A helical leucine, set between an aspartate and a glycine, was the most distinctive residue of the site on the target, a DUF1127 domain-containing protein from Rhodobacterales.

Target sequence: MAYVSNSAPQFAGLMARLHNLRDALRTRMAQHARYRQTRDELQALSSRELADLGIHRSEIARIAHEAARGI

Starting design, an 82-residue minibinder: MSLEKLQENVLKKAKSFDEEKIEKFARMFGRLFAARAKSLDEESEKKVRKMFEKFLEKAKKKGLVDEKIVDEIYEEFVELLN

The two are predicted to dock like this:
């Protein structure tokens, strides 16, 4: 069975796409802020503190990226 | 590195960090566990939630973080899951 209603879905689709764009931008900004937050926290640790946690400095970016993905 | 190992290292090496740093680690772990949980099915999400809850209970029981702060961190974690 084919559904035939082009005018109302077309306007709803446009508004949905605009809302999705706004939400995507908001999400990207929040993700970047979270990435920087986690990165800066780990970068501020001494080498001794990182060793105690078992974190190599080369892992800091990956961990910060993972923390940001929750947004 | 696994989130479980990170939590274990903080608890094991707690005397190497002051309370402020332990609070920051706990908030960071909340972000990491929430990210992990949101990528999983409902049953796996519950397991990840329980792991973080157990960490917070241990930190509180060991006196590493004030109870008020533990409650705040848990509420932040729940908000991240939404």
């Amino acid at each position: 069975m084919a559904y035939v209603s082009n005018s109302a879905p077309q306007f709803a689709g446009l508004m949905a796409r605009l809302h999705n764009l706004r939400d995507a931008l908001r999400t990207r900004m929040a993700q970047h802020a979270r990435y920087r937050q986690t990165r800066d926290e780990l970068q501020a640790l001494s080498s001794r503190e990182l060793a105690d946690l078992g974190i190599h400095r080369s892992e800091i970016a990956r961990i910060a990226h993972e923390a940001a993905r929750g947004i | 590195m696994s989130l479980e190992k990170l939590q274990e290292n903080v608890l094991k090496k707690a005397k190497s960090f002051d309370e402020e740093k332990i609070e920051k680690f706990a908030r960071m772990f909340g972000r990491l566990f929430a990210a992990r949980a949101k990528s999983l099915d409902e049953e796996s999400e519950k397991k990840v939630r329980k792991m973080f809850e157990k960490f917070l209970e241990k930190a509180k029981k060991k006196g590493l973080v004030d109870e008020k702060i533990v409650d705040e961190i848990y509420e932040e974690f729940v908000e991240l899951l939404n």

That leucine, target Leu53, lay against binder Leu6, Asn9 and Val10 from helix 1, Phe17 from the following loop and Phe25 from helix 2. Farther along helix 2, binder Met28 and Leu32 covered a largely nonpolar patch, while binder Lys21, Arg31 and Arg36 paired with target Glu49, Glu41 and Glu66, respectively. All complexes were computer models, and all binding outcomes were predicted from them rather than measured. Each variant was made from the template, meaning the best design up to that point, and was compared with it.

## Variant 1

The binder bearing M28F+R31L+L32K was predicted to engage the target far less tightly than the template, and no reliable complex was obtained. In the template, binder Met28 rested on target Thr38 and Leu42, binder Arg31 formed a salt bridge with target Glu41, and binder Leu32 covered target Ile63, Glu66 and Ala67. Added bulk, a lost ion pair and a charge placed on nonpolar surface could each have contributed.

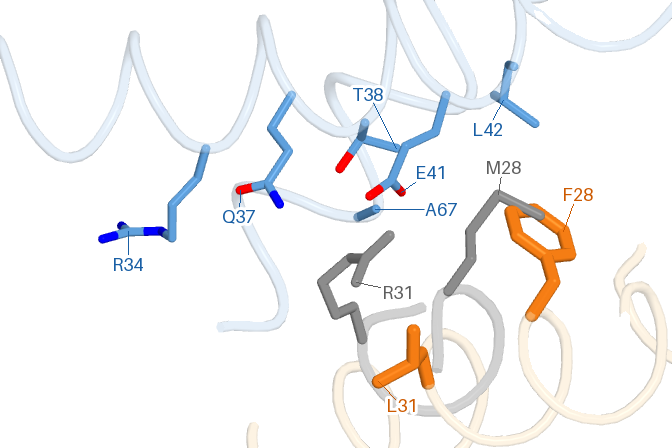
Binder M28F and R31L, with old side chains in gray and new ones in orange, beside target residues including Arg34, Thr38, Glu41 and Leu42 in blue. The close-ups each come from a single predicted structure, whose polar contacts are dashed; the discussion ignores those that don't recur across predictions.

## Variant 2

With K13W+F25A+R36K on the binder, predicted affinity decreased sharply. Binder Lys13 had lain against target Asp52, binder Phe25 against target Leu45 and Leu53, and binder Arg36 had paired with target Glu66. Alanine may have left a hydrophobic gap and tryptophan may have crowded the loop, but the variant's placement was too uncertain to tell.

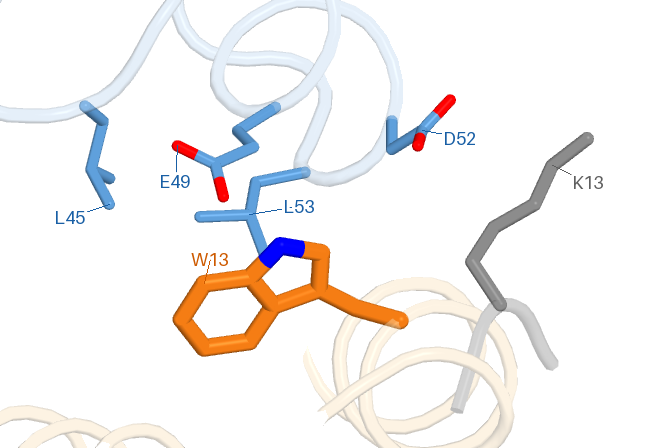
Binder K13W with target Leu45, Glu49, Asp52 and Leu53.

## Variant 3

After the binder underwent F17I+K38E+L80F, its complex was expected to form less readily. No dependable binding mode emerged. The substitutions removed the loop ring that had covered target Glu49, Asp52 and Leu53, and reversed the charge of a helix 2 lysine hydrogen-bonded to the backbone of target Gly70. Binder Leu80, in helix 4, had only grazed target Arg34.

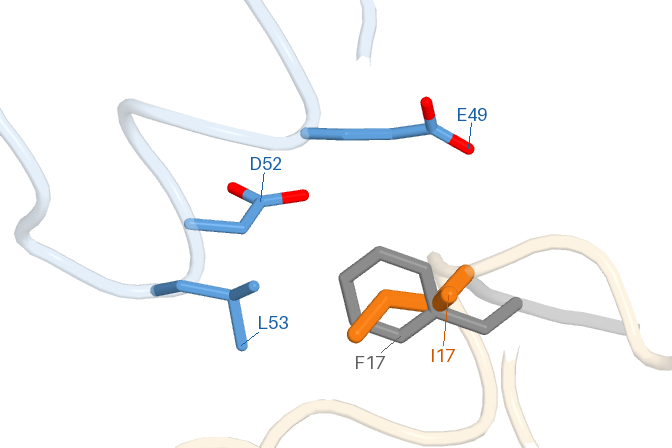
Binder F17I with target Glu49, Asp52 and Leu53.

## Variant 4

The binder bearing N9V+A35S+L80F was modelled as engaging far less tightly and could not be placed with confidence. Binder Asn9 had hydrogen-bonded to the backbone of target Leu53, which a valine side chain cannot do. That loss was a plausible cause, although the changes at binder Ala35, lightly touching target Glu66, Ala67 and Gly70, and at binder Leu80 could not be excluded.

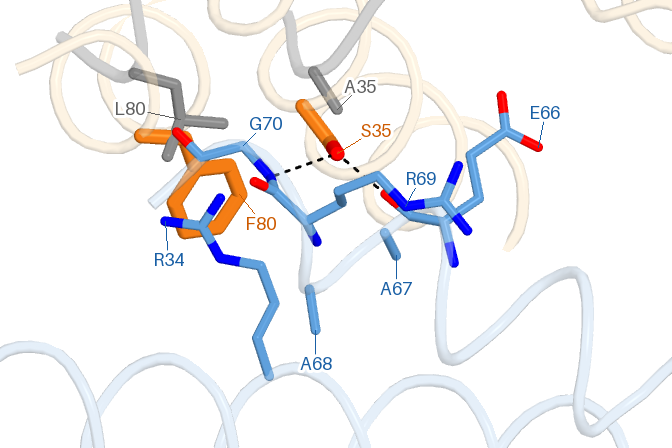
Binder A35S and L80F with target Arg34 and the stretch from Glu66 to Gly70.

## Variant 5

With M28D+L32I, computed affinity fell far below that of the template, and the bound arrangement was unresolved. Aspartate put a short, charged group where methionine had covered target Thr38 and Leu42, probably at a high cost in desolvation. Isoleucine kept binder position 32 nonpolar but changed the shape offered to target Ile63 and Ala67.

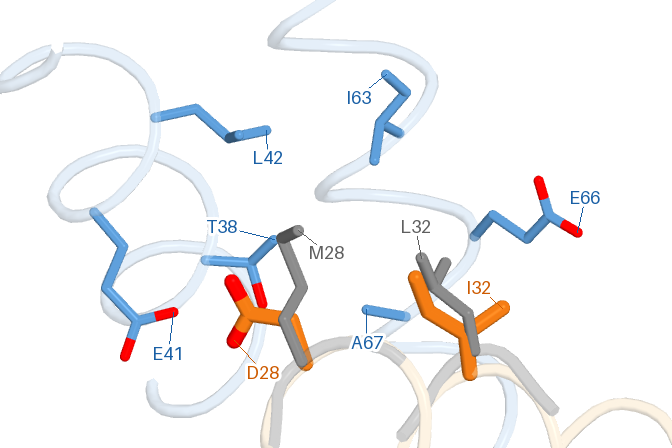
Binder M28D and L32I, laid onto the template's pose, with target Thr38, Leu42, Ile63 and Ala67.

## Variant 6

Following F17E+L32G, the complex was predicted to form less readily. Its geometry was uncertain, but the template suggested two liabilities. Glutamate brought negative charge toward target Glu49 and Asp52, and glycine removed the side chain covering target Ile63, Glu66 and Ala67, perhaps also loosening binder helix 2.

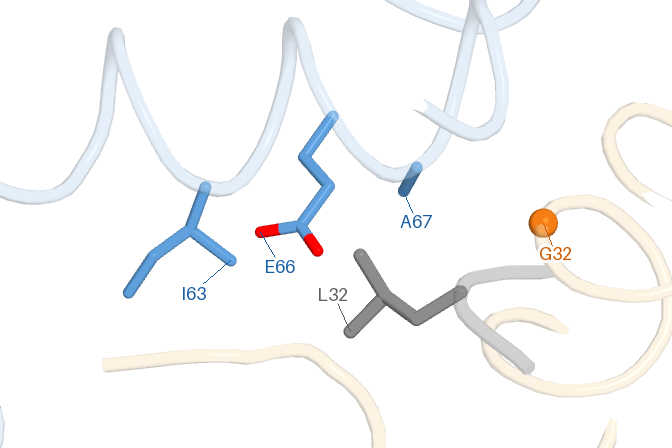
Binder L32G with target Ile63, Glu66 and Ala67.

## Variant 7

The binder bearing K24M+F25L+K38R was predicted to engage the target far more tightly than the template. Binder Lys24 had made no lasting contact, whereas Met24 lay against target Glu41. Binder Leu25 kept the contact with target Leu53 but not Leu45. Binder Arg38 retained the hydrogen bond to the backbone of target Gly70 and also packed against that residue, despite the nearby positive charge of target Arg34.

Elsewhere on helix 2, binder Ala35 settled onto target Ala67, and binder Arg36 lost its salt bridge with target Glu66. Broader packing along the helix may explain the gain, though no single substitution could be credited. This variant became the template.

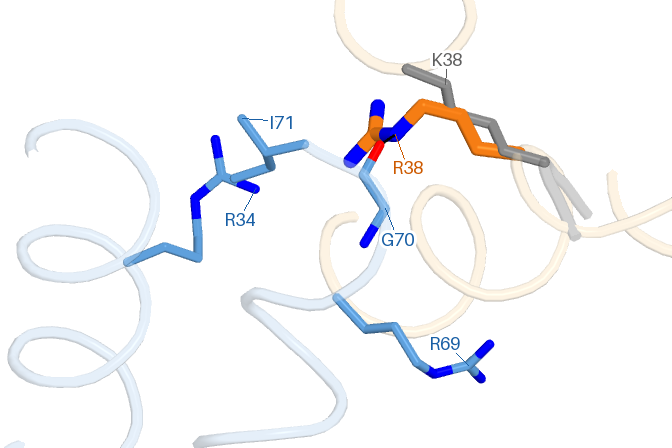
Binder K38R with target Arg34, Arg69, Gly70 and Ile71.

## Variant 8

With F17V+R31E+L32Y, predicted affinity decreased relative to the new template. Binder Glu31 turned a like-charge approach to target Arg34 into a salt bridge, but gave up the bridge to target Glu41. Binder Val17 no longer reached target Asp52, and binder Tyr32 lost target Ile63. The binder shifted, gaining contacts near its N-terminus while its Leu25 and Ala35 left target Leu53 and Ala67. The new interactions apparently did not repay those lost.

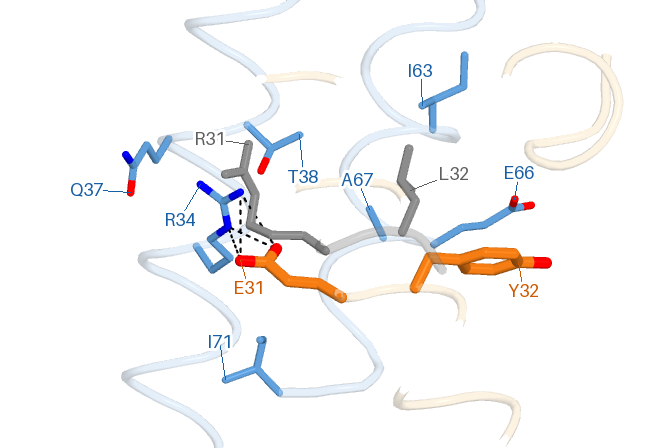
Binder R31E and L32Y with target residues including Arg34, Gln37, Ile63, Glu66 and Ala67.

## Variant 9

After L6M+R36K+V78L, the complex was expected to form about as readily as the template's. Binder Met6 kept target Leu53 and Ile55 and also reached target Ile63, while binder Lys36 and Leu78 made no persistent contact. Gains elsewhere, including a salt bridge from binder Lys13 to target Asp52, may have been offset as binder Phe17 and Leu25 withdrew from target Leu53. The substitutions were not carried forward.

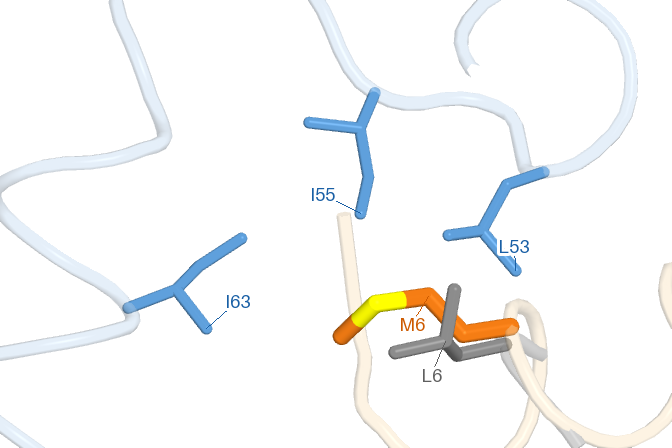
Binder L6M with target Leu53, Ile55 and Ile63.

## Variant 10

The binder bearing L25I+L32V+R38V was computed to engage far less tightly. Binder Ile25 only brushed target Leu53, binder Val32 fell short of target Ile63, and binder Val38 lost the hydrogen bond to target Gly70. These beta-branched residues seemed to lack the reach or shape needed on helix 2, and new contacts elsewhere, including a restored salt bridge from binder Arg36 to target Glu66, did not compensate.

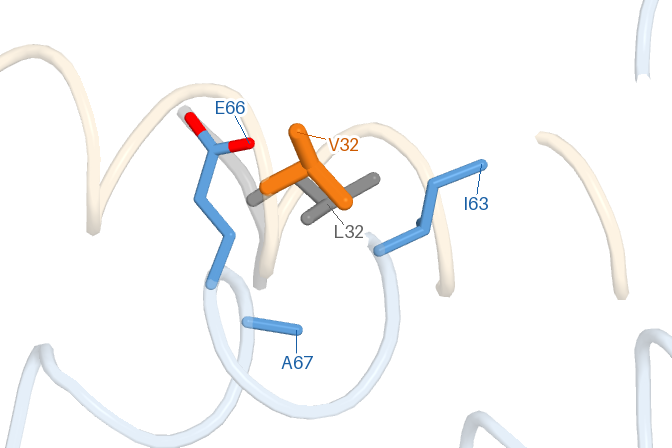
Binder L32V with target Ile63, Glu66 and Ala67.

## Variant 11

With V10A+F17E, predicted affinity dropped steeply, and no trustworthy complex resulted. Both original side chains had touched target Leu53. Shortening one and charging the other probably stripped nonpolar cover from that leucine and, as in variant 6, risked repulsion from target Glu49 and Asp52.

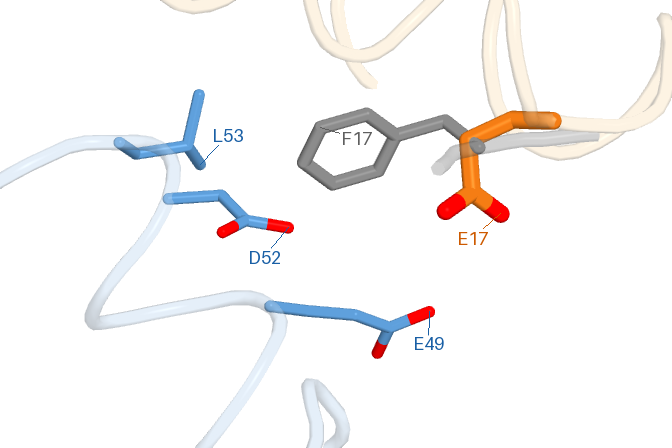
Binder F17E with target Glu49, Asp52 and Leu53.

## Variant 12

Once the binder carried N9Y+M24H, its complex was predicted to form far less readily. Tyrosine was probably too large to reproduce the hydrogen bond from binder Asn9 to the backbone of target Leu53, and histidine replaced the flexible chain lying on target Glu41 with a polar ring. The model was too uncertain to confirm either explanation.

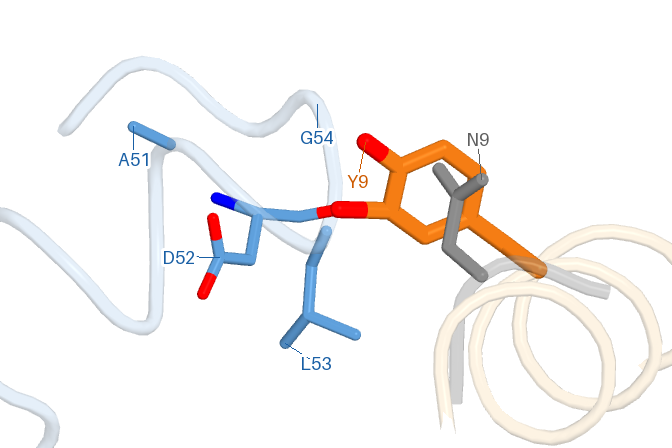
Binder N9Y with target Ala51, Asp52, Leu53 and Gly54.

## Variant 13

The binder bearing M1E+F17Y was expected to engage far less tightly than the template. Binder Met1 had rested on target Gly54, but Glu1 found no stable partner. Binder Tyr17 retained only target Glu49, losing Asp52 and Leu53, and the hydrogen bond from binder Ser16 to target Asp52 disappeared. The added hydroxyl may have disturbed the loop, although its effect was not separated from the N-terminal change.

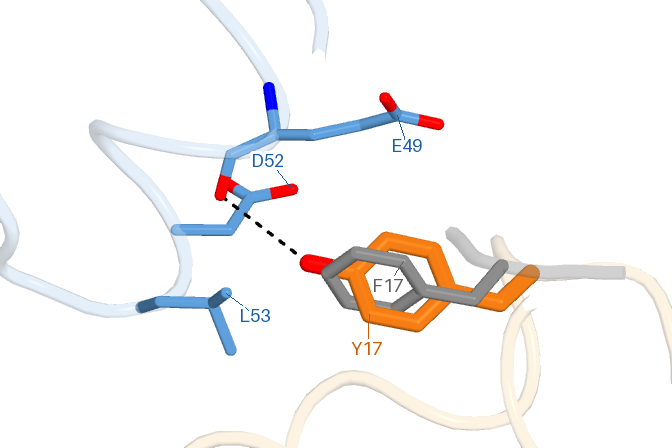
Binder F17Y with target Glu49, Asp52 and Leu53.

## Variant 14

With V10R+F17Y+S39Q, computed affinity decreased greatly, and the binder had no well-defined position. Arginine introduced a long, charged chain where valine had met target Leu53, and tyrosine again replaced the loop phenylalanine. Glutamine may also have disrupted the hydrogen bond between binder Ser39 and target Arg69.

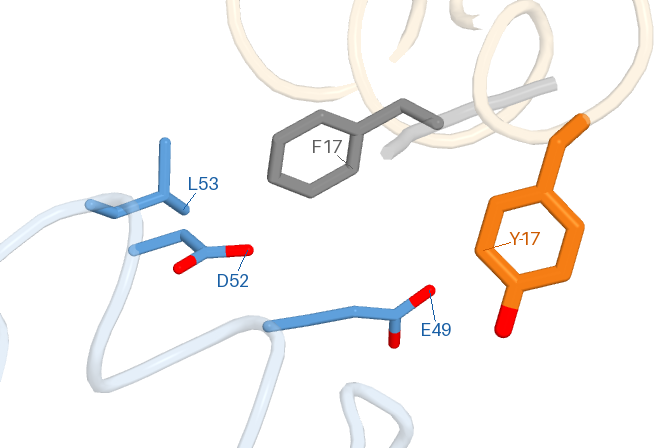
Binder F17Y, laid onto the template's pose, with target Glu49, Asp52 and Leu53.

## Variant 15

After the binder underwent M1P+L6M, its complex was predicted to form more readily. Binder Pro1 covered target Gly54 and Ile55, where methionine had met only the glycine. Binder Met6 kept target Ile55 but left Leu53. In addition, binder Lys13 formed a salt bridge with target Asp52, and binder Met24 reached target Leu45.

The compact, rigid proline may have suited this target loop. Variant 9, which contained L6M and showed no clear gain, pointed the same way, but its other substitutions prevented a firm assignment. Both substitutions entered the template.

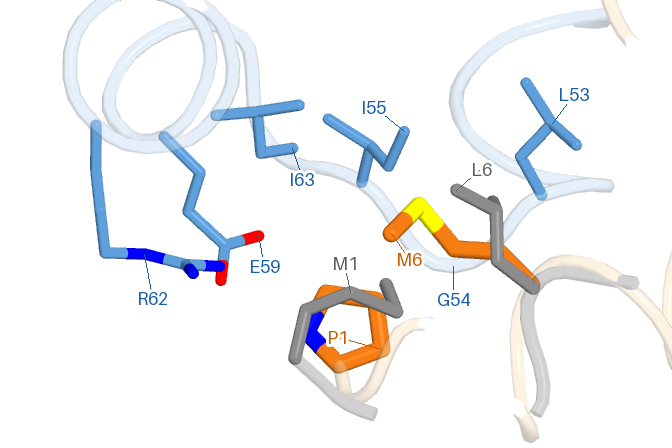
Binder M1P and L6M with target residues including Leu53, Gly54, Ile55 and Ile63.

## Variant 16

The binder bearing M28F+R38K was modelled as engaging far less tightly than the updated template. Binder Phe28 kept target Thr38 and Leu42 and reached Ile63, but binder Leu32 lost that same isoleucine and binder Arg31 left target Gln37. The ring thus appeared to displace its neighbours. Binder Lys38 still hydrogen-bonded to the backbone of target Gly70, but lacked the bond that arginine made to the backbone of target Arg69 in this template.

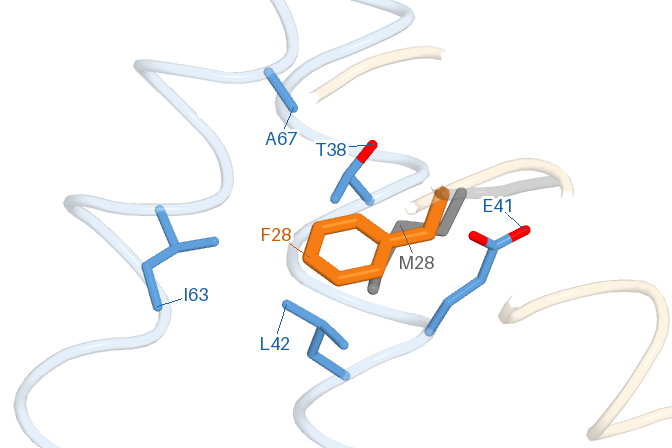
Binder M28F with target Thr38, Glu41, Leu42, Ile63 and Ala67.

## Variant 17

With P1M+M28F, predicted affinity decreased markedly. Restoring binder Met1 gave up that position's contact with target Ile55. Binder Phe28 again reached target Ile63 as binder Leu32 and Arg31 lost the same contacts as before, and binder Arg38 lost its bond to the backbone of target Arg69. The recurring pattern implicated crowding by the ring, although M28F was never tested alone.

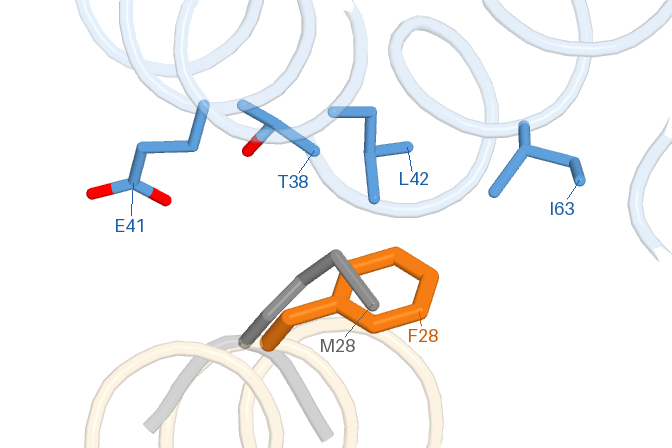
Binder M28F with target Thr38, Glu41, Leu42 and Ile63.

## Variant 18

Following L25T+A35P, the complex was expected to form far less readily, and no convincing arrangement was found. Threonine offered a smaller, more polar surface where leucine had met target Leu53. Proline, which lacks a backbone amide hydrogen, may have distorted binder helix 2 where alanine had sat against target Ala67.

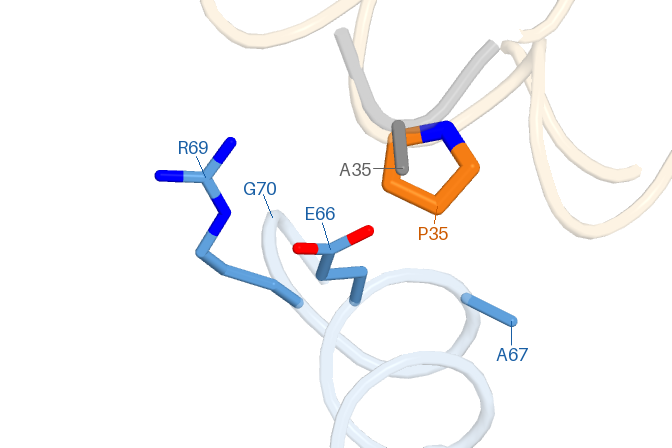
Binder A35P with target Glu66, Ala67, Arg69 and Gly70.

## Final design and target preferences

The best design was variant 15, which carried M1P+L6M+K24M+F25L+K38R relative to the starting design and was predicted to bind far more tightly than it, with a confidently modelled interface.

Final sequence: PSLEKMQENVLKKAKSFDEEKIEMLARMFGRLFAARARSLDEESEKKVRKMFEKFLEKAKKKGLVDEKIVDEIYEEFVELLN

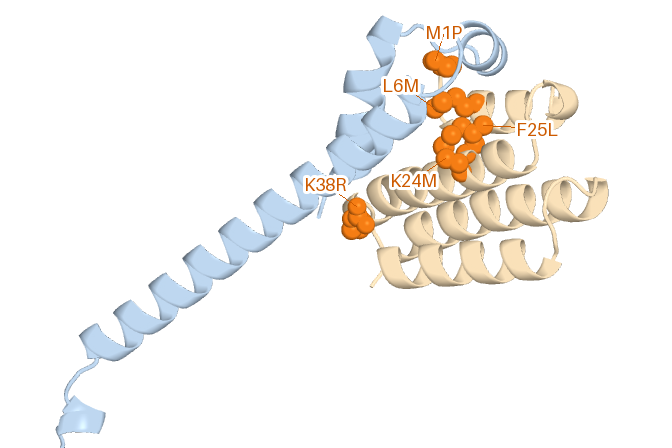
The whole final complex, with the target in pale blue, the binder in pale orange and the side chains that differ from the start as orange spheres.

The predictions favored nonpolar cover for target Leu53 and the adjoining loop. Binder Phe17 and Leu25 lay on the leucine, binder Asn9 hydrogen-bonded to its backbone, and binder Pro1 and Met6 met target Ile55. Along helix 2, they favored nonaromatic, hydrophobic side chains: binder Met24 on target Glu41 and Leu45, binder Met28 on target Thr38 and Leu42, binder Leu32 on target Ile63, and the small binder Ala35 on target Ala67. Around this core, binder Lys13, Lys21 and Arg31 supplied positive partners for target Asp52, Glu49 and Glu41, respectively. Binder Ser16 hydrogen-bonded to target Asp52, and the long binder Arg38 reached the backbone of target Arg69 and Gly70.

The predictions disfavored variants that replaced binder Phe17, even with tyrosine, or that placed charge at binder positions 1, 10, 28 or 32. The same held for aromatic rings at binder positions 9, 28 or 32, small or beta-branched residues at 25 or 32, and proline within helix 2. Because substitutions were always tested in groups, these preferences remained inferences. Overall, the models favored keeping the nonpolar packing intact over adding a salt bridge at its expense.